# Fitting a minibinder to a LuxR family regulator

This site posed the problem of covering a largely hydrophobic surface, spread over several helices and loops, while accommodating the charged side chains and backbone groups around it. Burying nonpolar surface generally favors association, but a polar group stripped of water needs a new partner.

The target was a LuxR family transcriptional regulator from Paenibacillaceae, possibly a single domain of it: MYVIDLMPLNDVEIQKMSPVIQSFSYRYQFTQRESEILTLIAIFGLTNREIAEHCVIAEKTVKNHVANVMRKLDIRSTRMLLSLLFKHIVSFNETRPATN

The starting design was an 85-residue helical minibinder: SPVTFDQAFDAFKAGDRSRMIELMAEFMTNLPDDEKLSEDDEKKFDEILKASGIPEAAREYLRRIVKRNPLAAMVIFLLYLYFNQ

Folding the sequences together gives this model.
Amino acid sequence: MYVIDLMPLNDVEIQKMSPVIQSFSYRYQFTQRESEILTLIAIFGLTNREIAEHCVIAEKTVKNHVANVMRKLDIRSTRMLLSLLFKHIVSFNETRPATN
Amino acid sequence: SPVTFDQAFDAFKAGDRSRMIELMAEFMTNLPDDEKLSEDDEKKFDEILKASGIPEAAREYLRRIVKRNPLAAMVIFLLYLYFNQ
Repeated sequence: MYVIDLMPLNDVEIQKMSPVIQSFSYRYQFTQRESEILTLIAIFGLTNREIAEHCVIAEKTVKNHVANVMRKLDIRSTRMLLSLLFKHIVSFNETRPATN
Repeated sequence: SPVTFDQAFDAFKAGDRSRMIELMAEFMTNLPDDEKLSEDDEKKFDEILKASGIPEAAREYLRRIVKRNPLAAMVIFLLYLYFNQ
């Protein structure tokens, strides 16, 4: 799969985004794997199939991780996942105005 | 009635970045799971990207993502805006 090879993000840019993803993961008690999958969905826009190919795991395993993330967030849809993350990023930036 | 993308775009045109982001968040909350943006809304999103100082490579990527997952595109846009300038 070539999605990551075509991404405009380099390792430095991904590192800058890491604290807000880690904050979200800590708040909702995501495992390391769940946080990785969240990143692939939210930052790279990958489908479950693309995530499975990238991580070299079964698509069913990806779906189980996504279901666990949604259960921890108490939501039933990927729309709500992305909506909650968007609002978290806004709140995170308001409490961390480091580079204004 | 639910917040529309036009309202977020109007805030952008008025130069009110904070309001645009608030309205975008509300728009995302009300967008049905499998709903895609209209061509008009995609063009408006592209205008926002161009004005936000996001590098052309990132804008090209976001144009592809917005067609298949507009909510992911909006999250990625916000991350660029806040963290990569």

All structures came from models, and all effects on binding were computed from them rather than measured. Each round was compared with the baseline, the best design up to that point. Substitutions were always in the binder.

## Round 1

Lysine went in place of Glu60, which had no stable target contact, and isoleucine in place of Tyr80, which lay against the target's Leu9. The pair was predicted to strengthen binding and was kept. Lys60 found no partner, and Ile80 only brushed the target's Leu9 and Met17, so the contacts did not explain the gain.

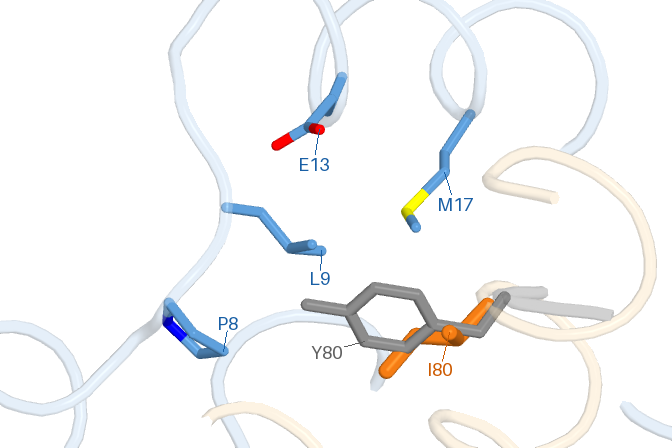
Isoleucine (orange) in place of Tyr80 (gray), with target residues Pro8, Leu9, Glu13 and Met17 (blue). Throughout, dashed lines are the polar contacts of just the one model drawn; the description keeps to bonds found in a majority of the models.

## Round 2

This round put glutamate in place of Ile21, proline in place of Ala58 and glutamine in place of Arg68. The originals had, respectively, rested on the target's Phe86, grazed Pro8 and formed a salt bridge with Glu50. Computed binding went down, and the baseline stood. Pro58 settled against Pro8, but Glu21 scarcely reached the target and Gln68 lost the salt bridge. Either loss could have mattered, as could proline within a helix.

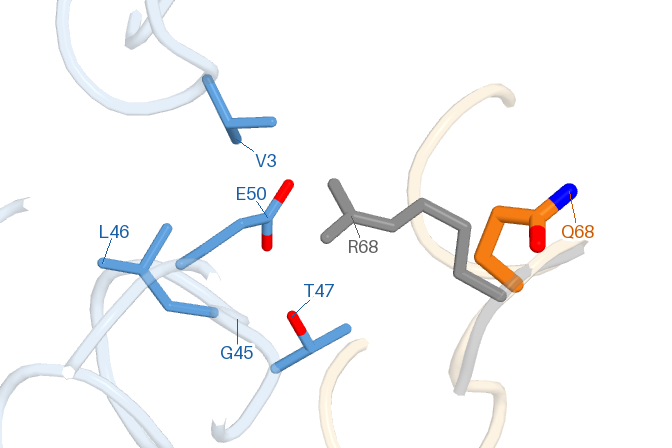
Glutamine in place of Arg68, with the target's Gly45, Leu46 and Glu50.

## Round 3

Arginine went in place of Ala58, near the target's Pro8; isoleucine in place of Leu78, on its Phe86 and Ile89; and alanine in place of Ile80, near its Leu9 and Met17. The set was expected to reduce affinity and was dropped. Arg58 gained a salt bridge to the target's Glu13 and Ile78 kept both neighbors, but Ala80 no longer reached Leu9, and binder Tyr61 left Pro8. Looser packing may have outweighed the new charge pair.

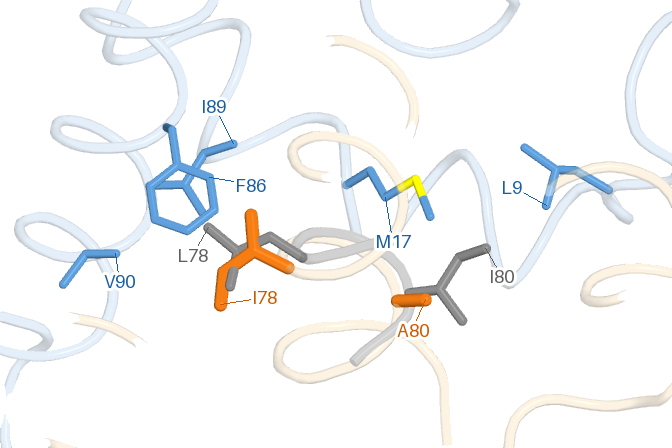
Isoleucine in place of Leu78 and alanine in place of Ile80, with the target's Leu9, Met17, Phe86 and Ile89.

## Round 4

The only substitution was methionine in place of Phe83, whose ring sat against the target's Val20, Phe92 and Arg96. This variant was predicted to bind far more weakly and was discarded. It could not be placed reliably on the target, suggesting that a flexible chain was a poor stand-in for the broad, rigid ring.

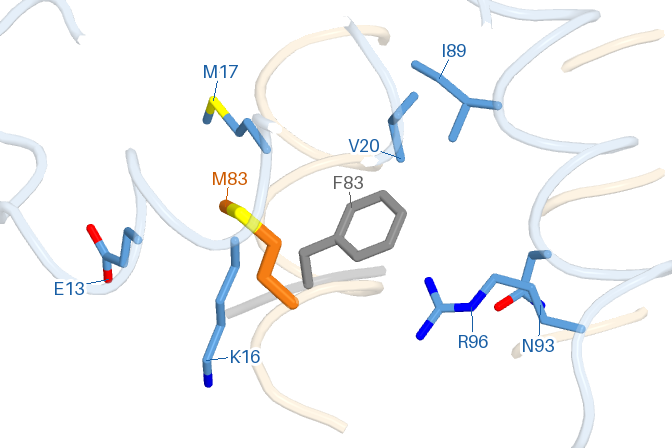
Methionine in place of Phe83, with the target's Met17, Val20, Ile89 and Arg96.

## Round 5

Leucine went in place of Met28, which touched the target's Leu82, Ser83 and Phe86. With it came alanine in place of Leu78, on the target's Phe86 and Ile89, and leucine in place of Tyr82, on its Ile89 and Asn93. Computed binding fell sharply, leaving the baseline unchanged. Leu28 made only a backbone hydrogen bond to the target's Arg79, and positions 78 and 82 both lost Ile89. Thinner hydrophobic cover was a plausible cause.

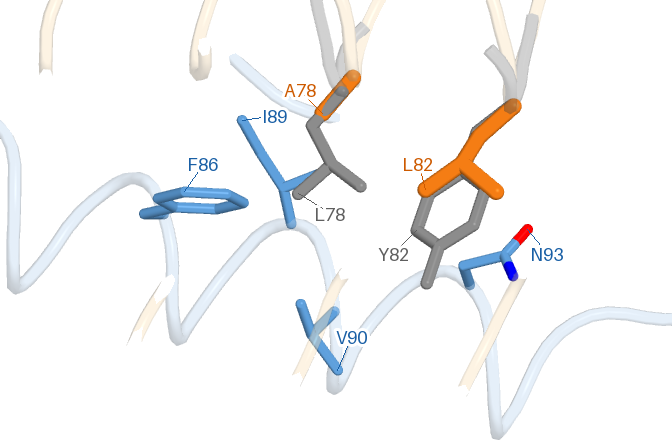
Leucine in place of Tyr82 and alanine in place of Leu78, with the target's Phe86, Ile89, Val90 and Asn93.

## Round 6

Aspartate was tried in place of Asn69, a loop residue that just reached the target's Leu82. It was expected to reduce affinity greatly and was not kept. No trustworthy arrangement of the complex emerged. So faint a contact could not explain this, though a negative charge may have disturbed the loop or been costly to bury.

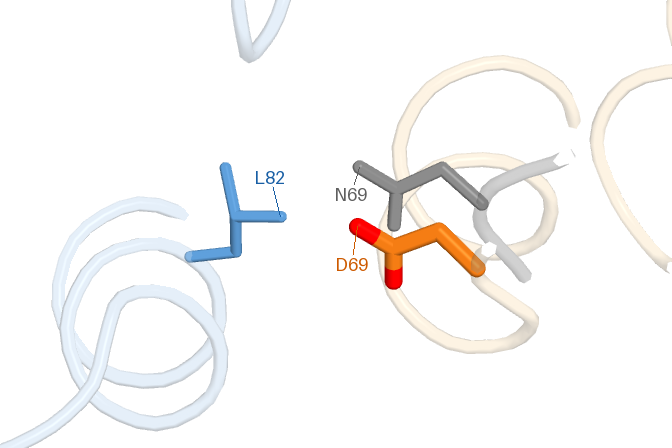
Aspartate in place of Asn69, with the target's Leu82.

## Round 7

Leucine went in place of Asn84, which lay against the target's Glu13 near the binder's C terminus. The design was predicted to bind more tightly and became the baseline. Leu84 kept that contact and added the target's Lys16 and Met17. It probably suited methionine, and the nonpolar stems of the charged residues, better than an amide had.

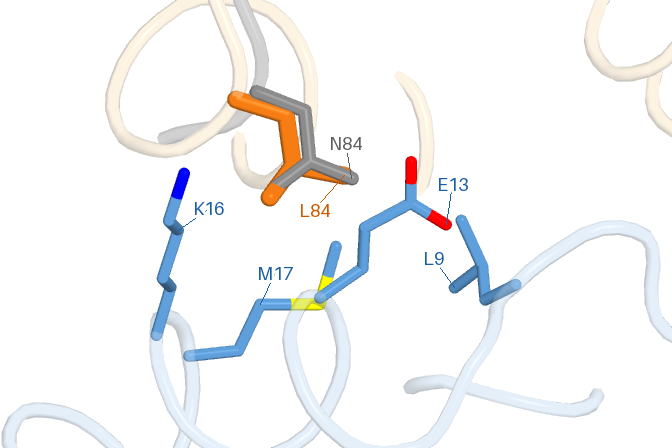
Leucine in place of Asn84, with the target's Glu13, Lys16 and Met17.

## Round 8

Alanine went in place of Arg64, which skimmed the target's Leu6. Computed binding was essentially unchanged, so arginine stayed. Ala64 made the same marginal contact, implying that the long side chain contributed little in this design.

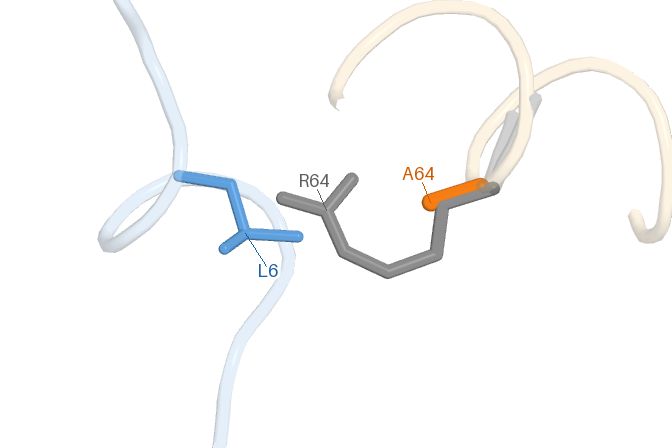
Alanine in place of Arg64, with the target's Leu6.

## Round 9

This round combined histidine in place of Ala25, leucine in place of Met28 and lysine in place of Ala57. Ala25 had touched the target's Phe86 and Lys87, Met28 its Ser83 and Phe86, and Ala57, faintly, its Pro8. The combination was expected to enhance affinity and was carried forward.

His25 kept alanine's neighbors and hydrogen-bonded to the side chain and backbone of the target's Ser83, which binder Thr29 now also engaged. Lys57 lay against Pro8, while Leu28 largely withdrew. The polar network may have supplied the gain, but no substitution was tested alone.

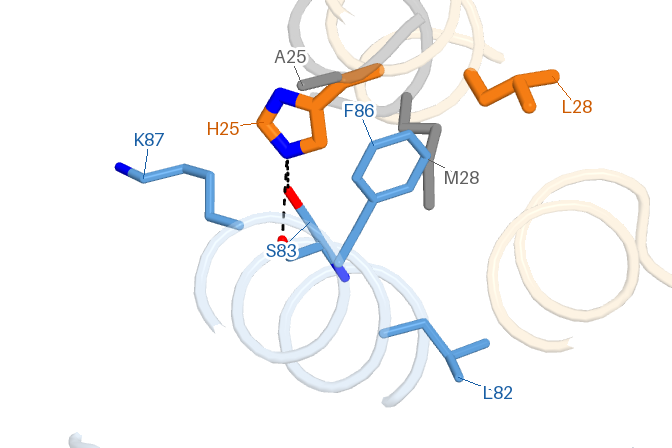
Histidine in place of Ala25 and leucine in place of Met28, with the target's Ser83, Phe86 and Lys87.

## Round 10

Alanine went in place of Lys57, on the target's Pro8; leucine in place of Tyr82, on its Ile89, Val90 and Asn93; and proline in place of Leu84, on its Glu13, Lys16 and Met17. Together they were predicted to weaken binding severely, and none was kept. Ala57 and Pro84 lost steady contact, and binder Leu82 held only Asn93. Giving up the packing gained in round 7 probably contributed.

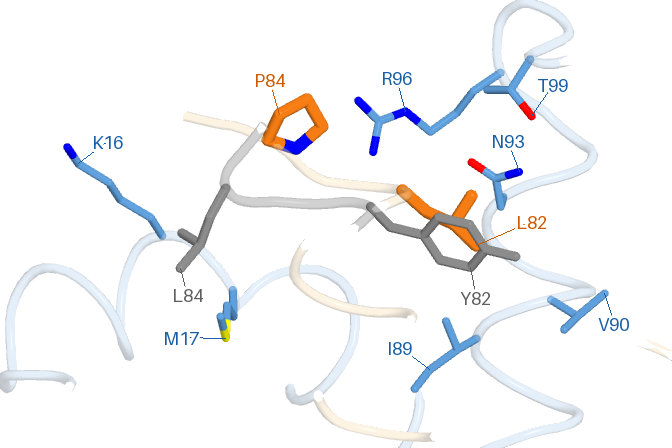
Leucine in place of Tyr82 and proline in place of Leu84, with the target's Lys16, Met17, Ile89 and Asn93.

## Round 11

The substitutions were lysine in place of Asn69, alanine in place of Leu71 and phenylalanine in place of Leu79. Asn69 had grazed the target's Leu82, Leu71 had spanned its Arg79, Leu82, Ser83 and Phe86, and Leu79 had nestled among its Met17, Ala42, Ile43 and Ile89. Computed binding declined, and the baseline held. Lys69 hydrogen-bonded to the target's Leu46 backbone and Phe79 reached its Val20 and Ile21, but Ala71 retained only Leu82. That lost packing, or crowding by the ring, may have outweighed the additions.

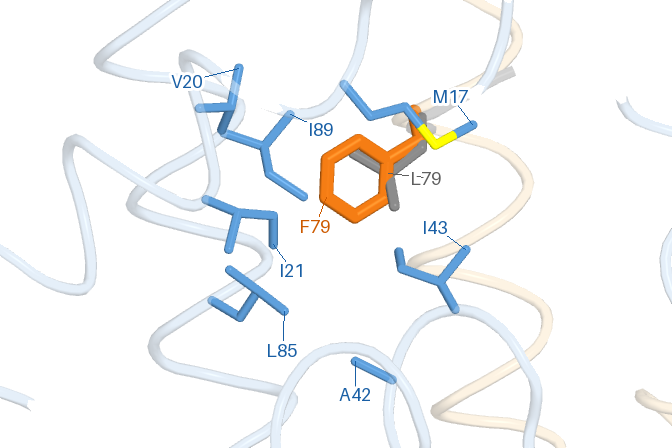
Phenylalanine in place of Leu79, with the target's Met17, Val20, Ala42, Ile43 and Ile89.

## Round 12

Leucine in place of Tyr82 was now tried alone. The tyrosine had covered the target's Ile89, Val90 and Asn93, with a backbone hydrogen bond to Arg96. The variant was predicted to bind about as well, and tyrosine stayed. Leucine touched only Asn93, so the other contacts seemed dispensable, and the losses in rounds 5 and 10 more likely involved the accompanying substitutions.

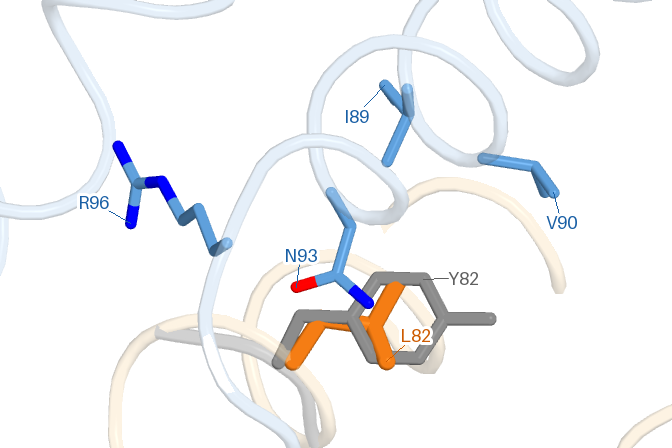
Leucine in place of Tyr82, with the target's Ile89, Val90, Asn93 and Arg96.

## Round 13

Valine went in place of Ile76, on the target's Ile43 and Phe44; methionine in place of Leu78, on its Phe86; and glycine in place of Phe83, on its Val20, Phe92 and Arg96. The set was expected to reduce affinity substantially and was dropped. Met78 added Ile89, but Val76 lost Phe44, and Gly83 offered only a backbone hydrogen bond to the target's Lys16. Given round 4, the missing ring was the leading suspect.

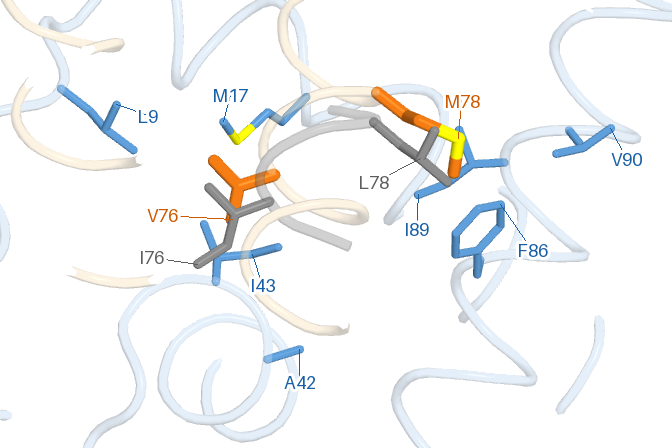
Valine in place of Ile76 and methionine in place of Leu78, with the target's Ile43, Phe86 and Ile89.

## Round 14

Threonine alone went in place of Ile76, which rested on the target's Ile43 and Phe44. It was predicted to weaken binding, so isoleucine remained. Thr76 hydrogen-bonded to the backbone of the target's Ala42 and Ile43, but gave up the hydrophobic packing. Those bonds probably did little more than replace bonds to water.

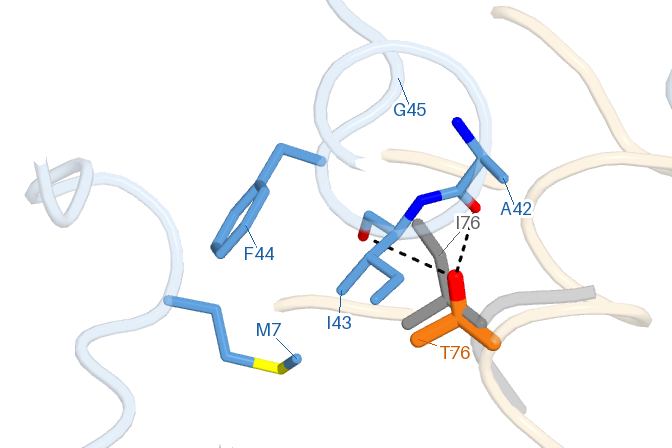
Threonine in place of Ile76, with the target's Ala42, Ile43 and Phe44.

## Round 15

Glutamine went in place of Leu28 and alanine in place of Pro32, both at the fringe of the target's Arg79. Isoleucine also went in place of Leu79, among the target's Met17, Ala42, Ile43 and Ile89. Computed binding dropped steeply, and all were discarded. Gln28 hydrogen-bonded to the target's Arg79 and Ser83, but binder His25 and Thr29 lost bonds there. Ile79 kept Ile89 and otherwise shifted to Phe86, suggesting a less favorable seating of the binder.

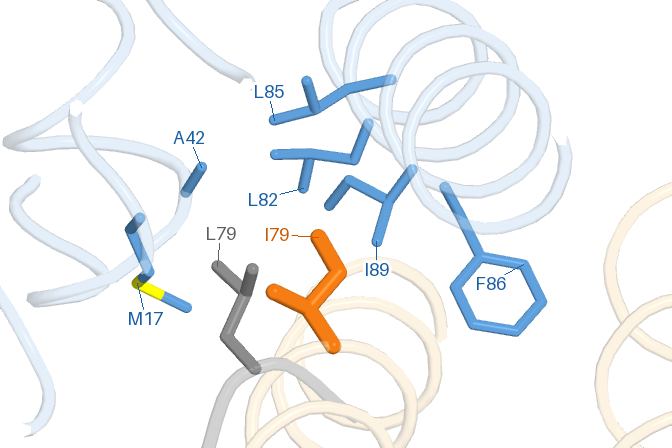
Isoleucine in place of Leu79, with the old binder superposed on the new pose and the target's Met17, Ala42, Phe86 and Ile89.

## Round 16

Glutamate went in place of Arg64, by now hydrogen-bonded to the target's Asp5 backbone, and tyrosine in place of Ile76, on its Ile43 and Phe44. This design was predicted to bind more weakly and was set aside. Glu64 had no lasting contact. Tyr76 reached the target's Met7, Pro8 and Leu9 but left Phe44, and binder Leu79 and Ile80 each lost packing. The ring may have been too bulky, or glutamate unwelcome near Asp5.

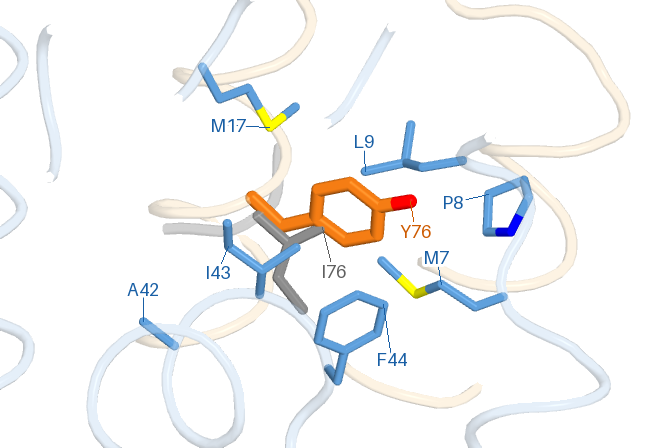
Tyrosine in place of Ile76, with the target's Met7, Pro8, Leu9, Ile43 and Phe44.

## Round 17

This round put phenylalanine in place of Leu28, near the target's Arg79; isoleucine in place of Lys57, on its Pro8; and tyrosine in place of Leu79, among its Met17, Ala42, Ile43 and Ile89. A large fall in computed binding left the baseline in place. Phe28 made only a backbone hydrogen bond, and Ile57 hardly touched the target. Tyr79 bonded to the backbone of the target's Glu13 and Met17 but lost Ala42 and Ile89. Like the other replacements for Leu79, it may have fitted this hollow poorly.

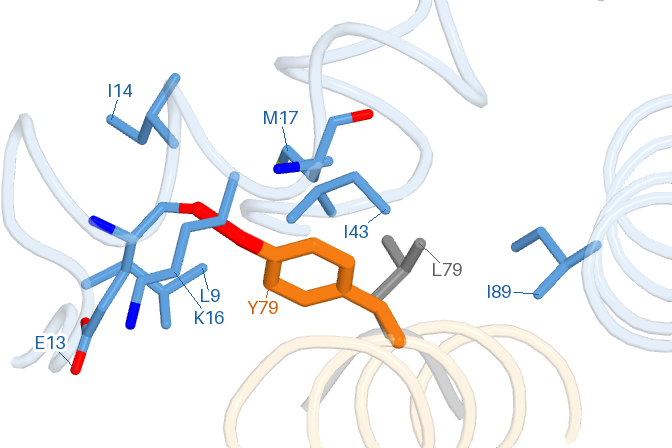
Tyrosine in place of Leu79, with the target's Glu13, Met17, Ile43 and Ile89.

## What the target wanted

The best design came from round 9. It carried His25, Leu28, Lys57, Lys60, Ile80 and Leu84, had a confidently modelled interface, and was predicted to bind far more tightly than the start.

Its sequence was: SPVTFDQAFDAFKAGDRSRMIELMHEFLTNLPDDEKLSEDDEKKFDEILKASGIPEKARKYLRRIVKRNPLAAMVIFLLILYFLQ

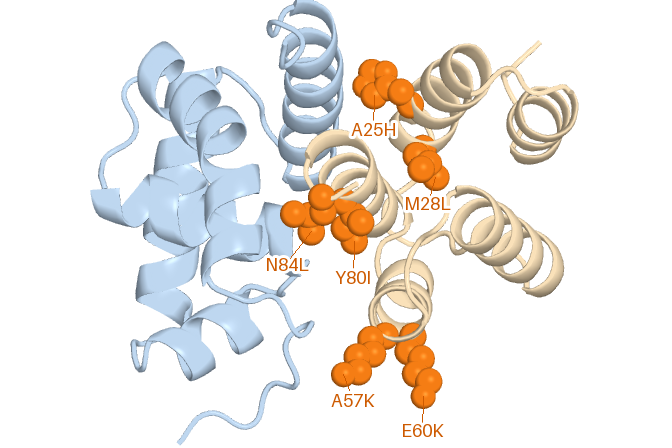
The final complex, with the target pale blue, the binder pale orange and side chains that differ from the start as orange spheres.

The predictions favored a closely fitted hydrophobic face on the binder's last helix and tail. Single substitutions supported phenylalanine at 83 against the target's Val20 and Phe92, isoleucine at 76 against its Ile43 and Phe44, and leucine at 84 beside its Met17. Leucines at 71, 78 and 79 also looked worth keeping, though they were only changed in combinations.

Around that face, the favored design paired binder His25 and Thr29 with the target's Ser83, and binder Asp33 and Arg68 with the target's Arg79 and Glu50, respectively. Position 64 tolerated alanine, and position 82 leucine. The predictions argued against aspartate at 69, losing the ring at 83, and trading snug nonpolar packing for extra hydrogen bonds.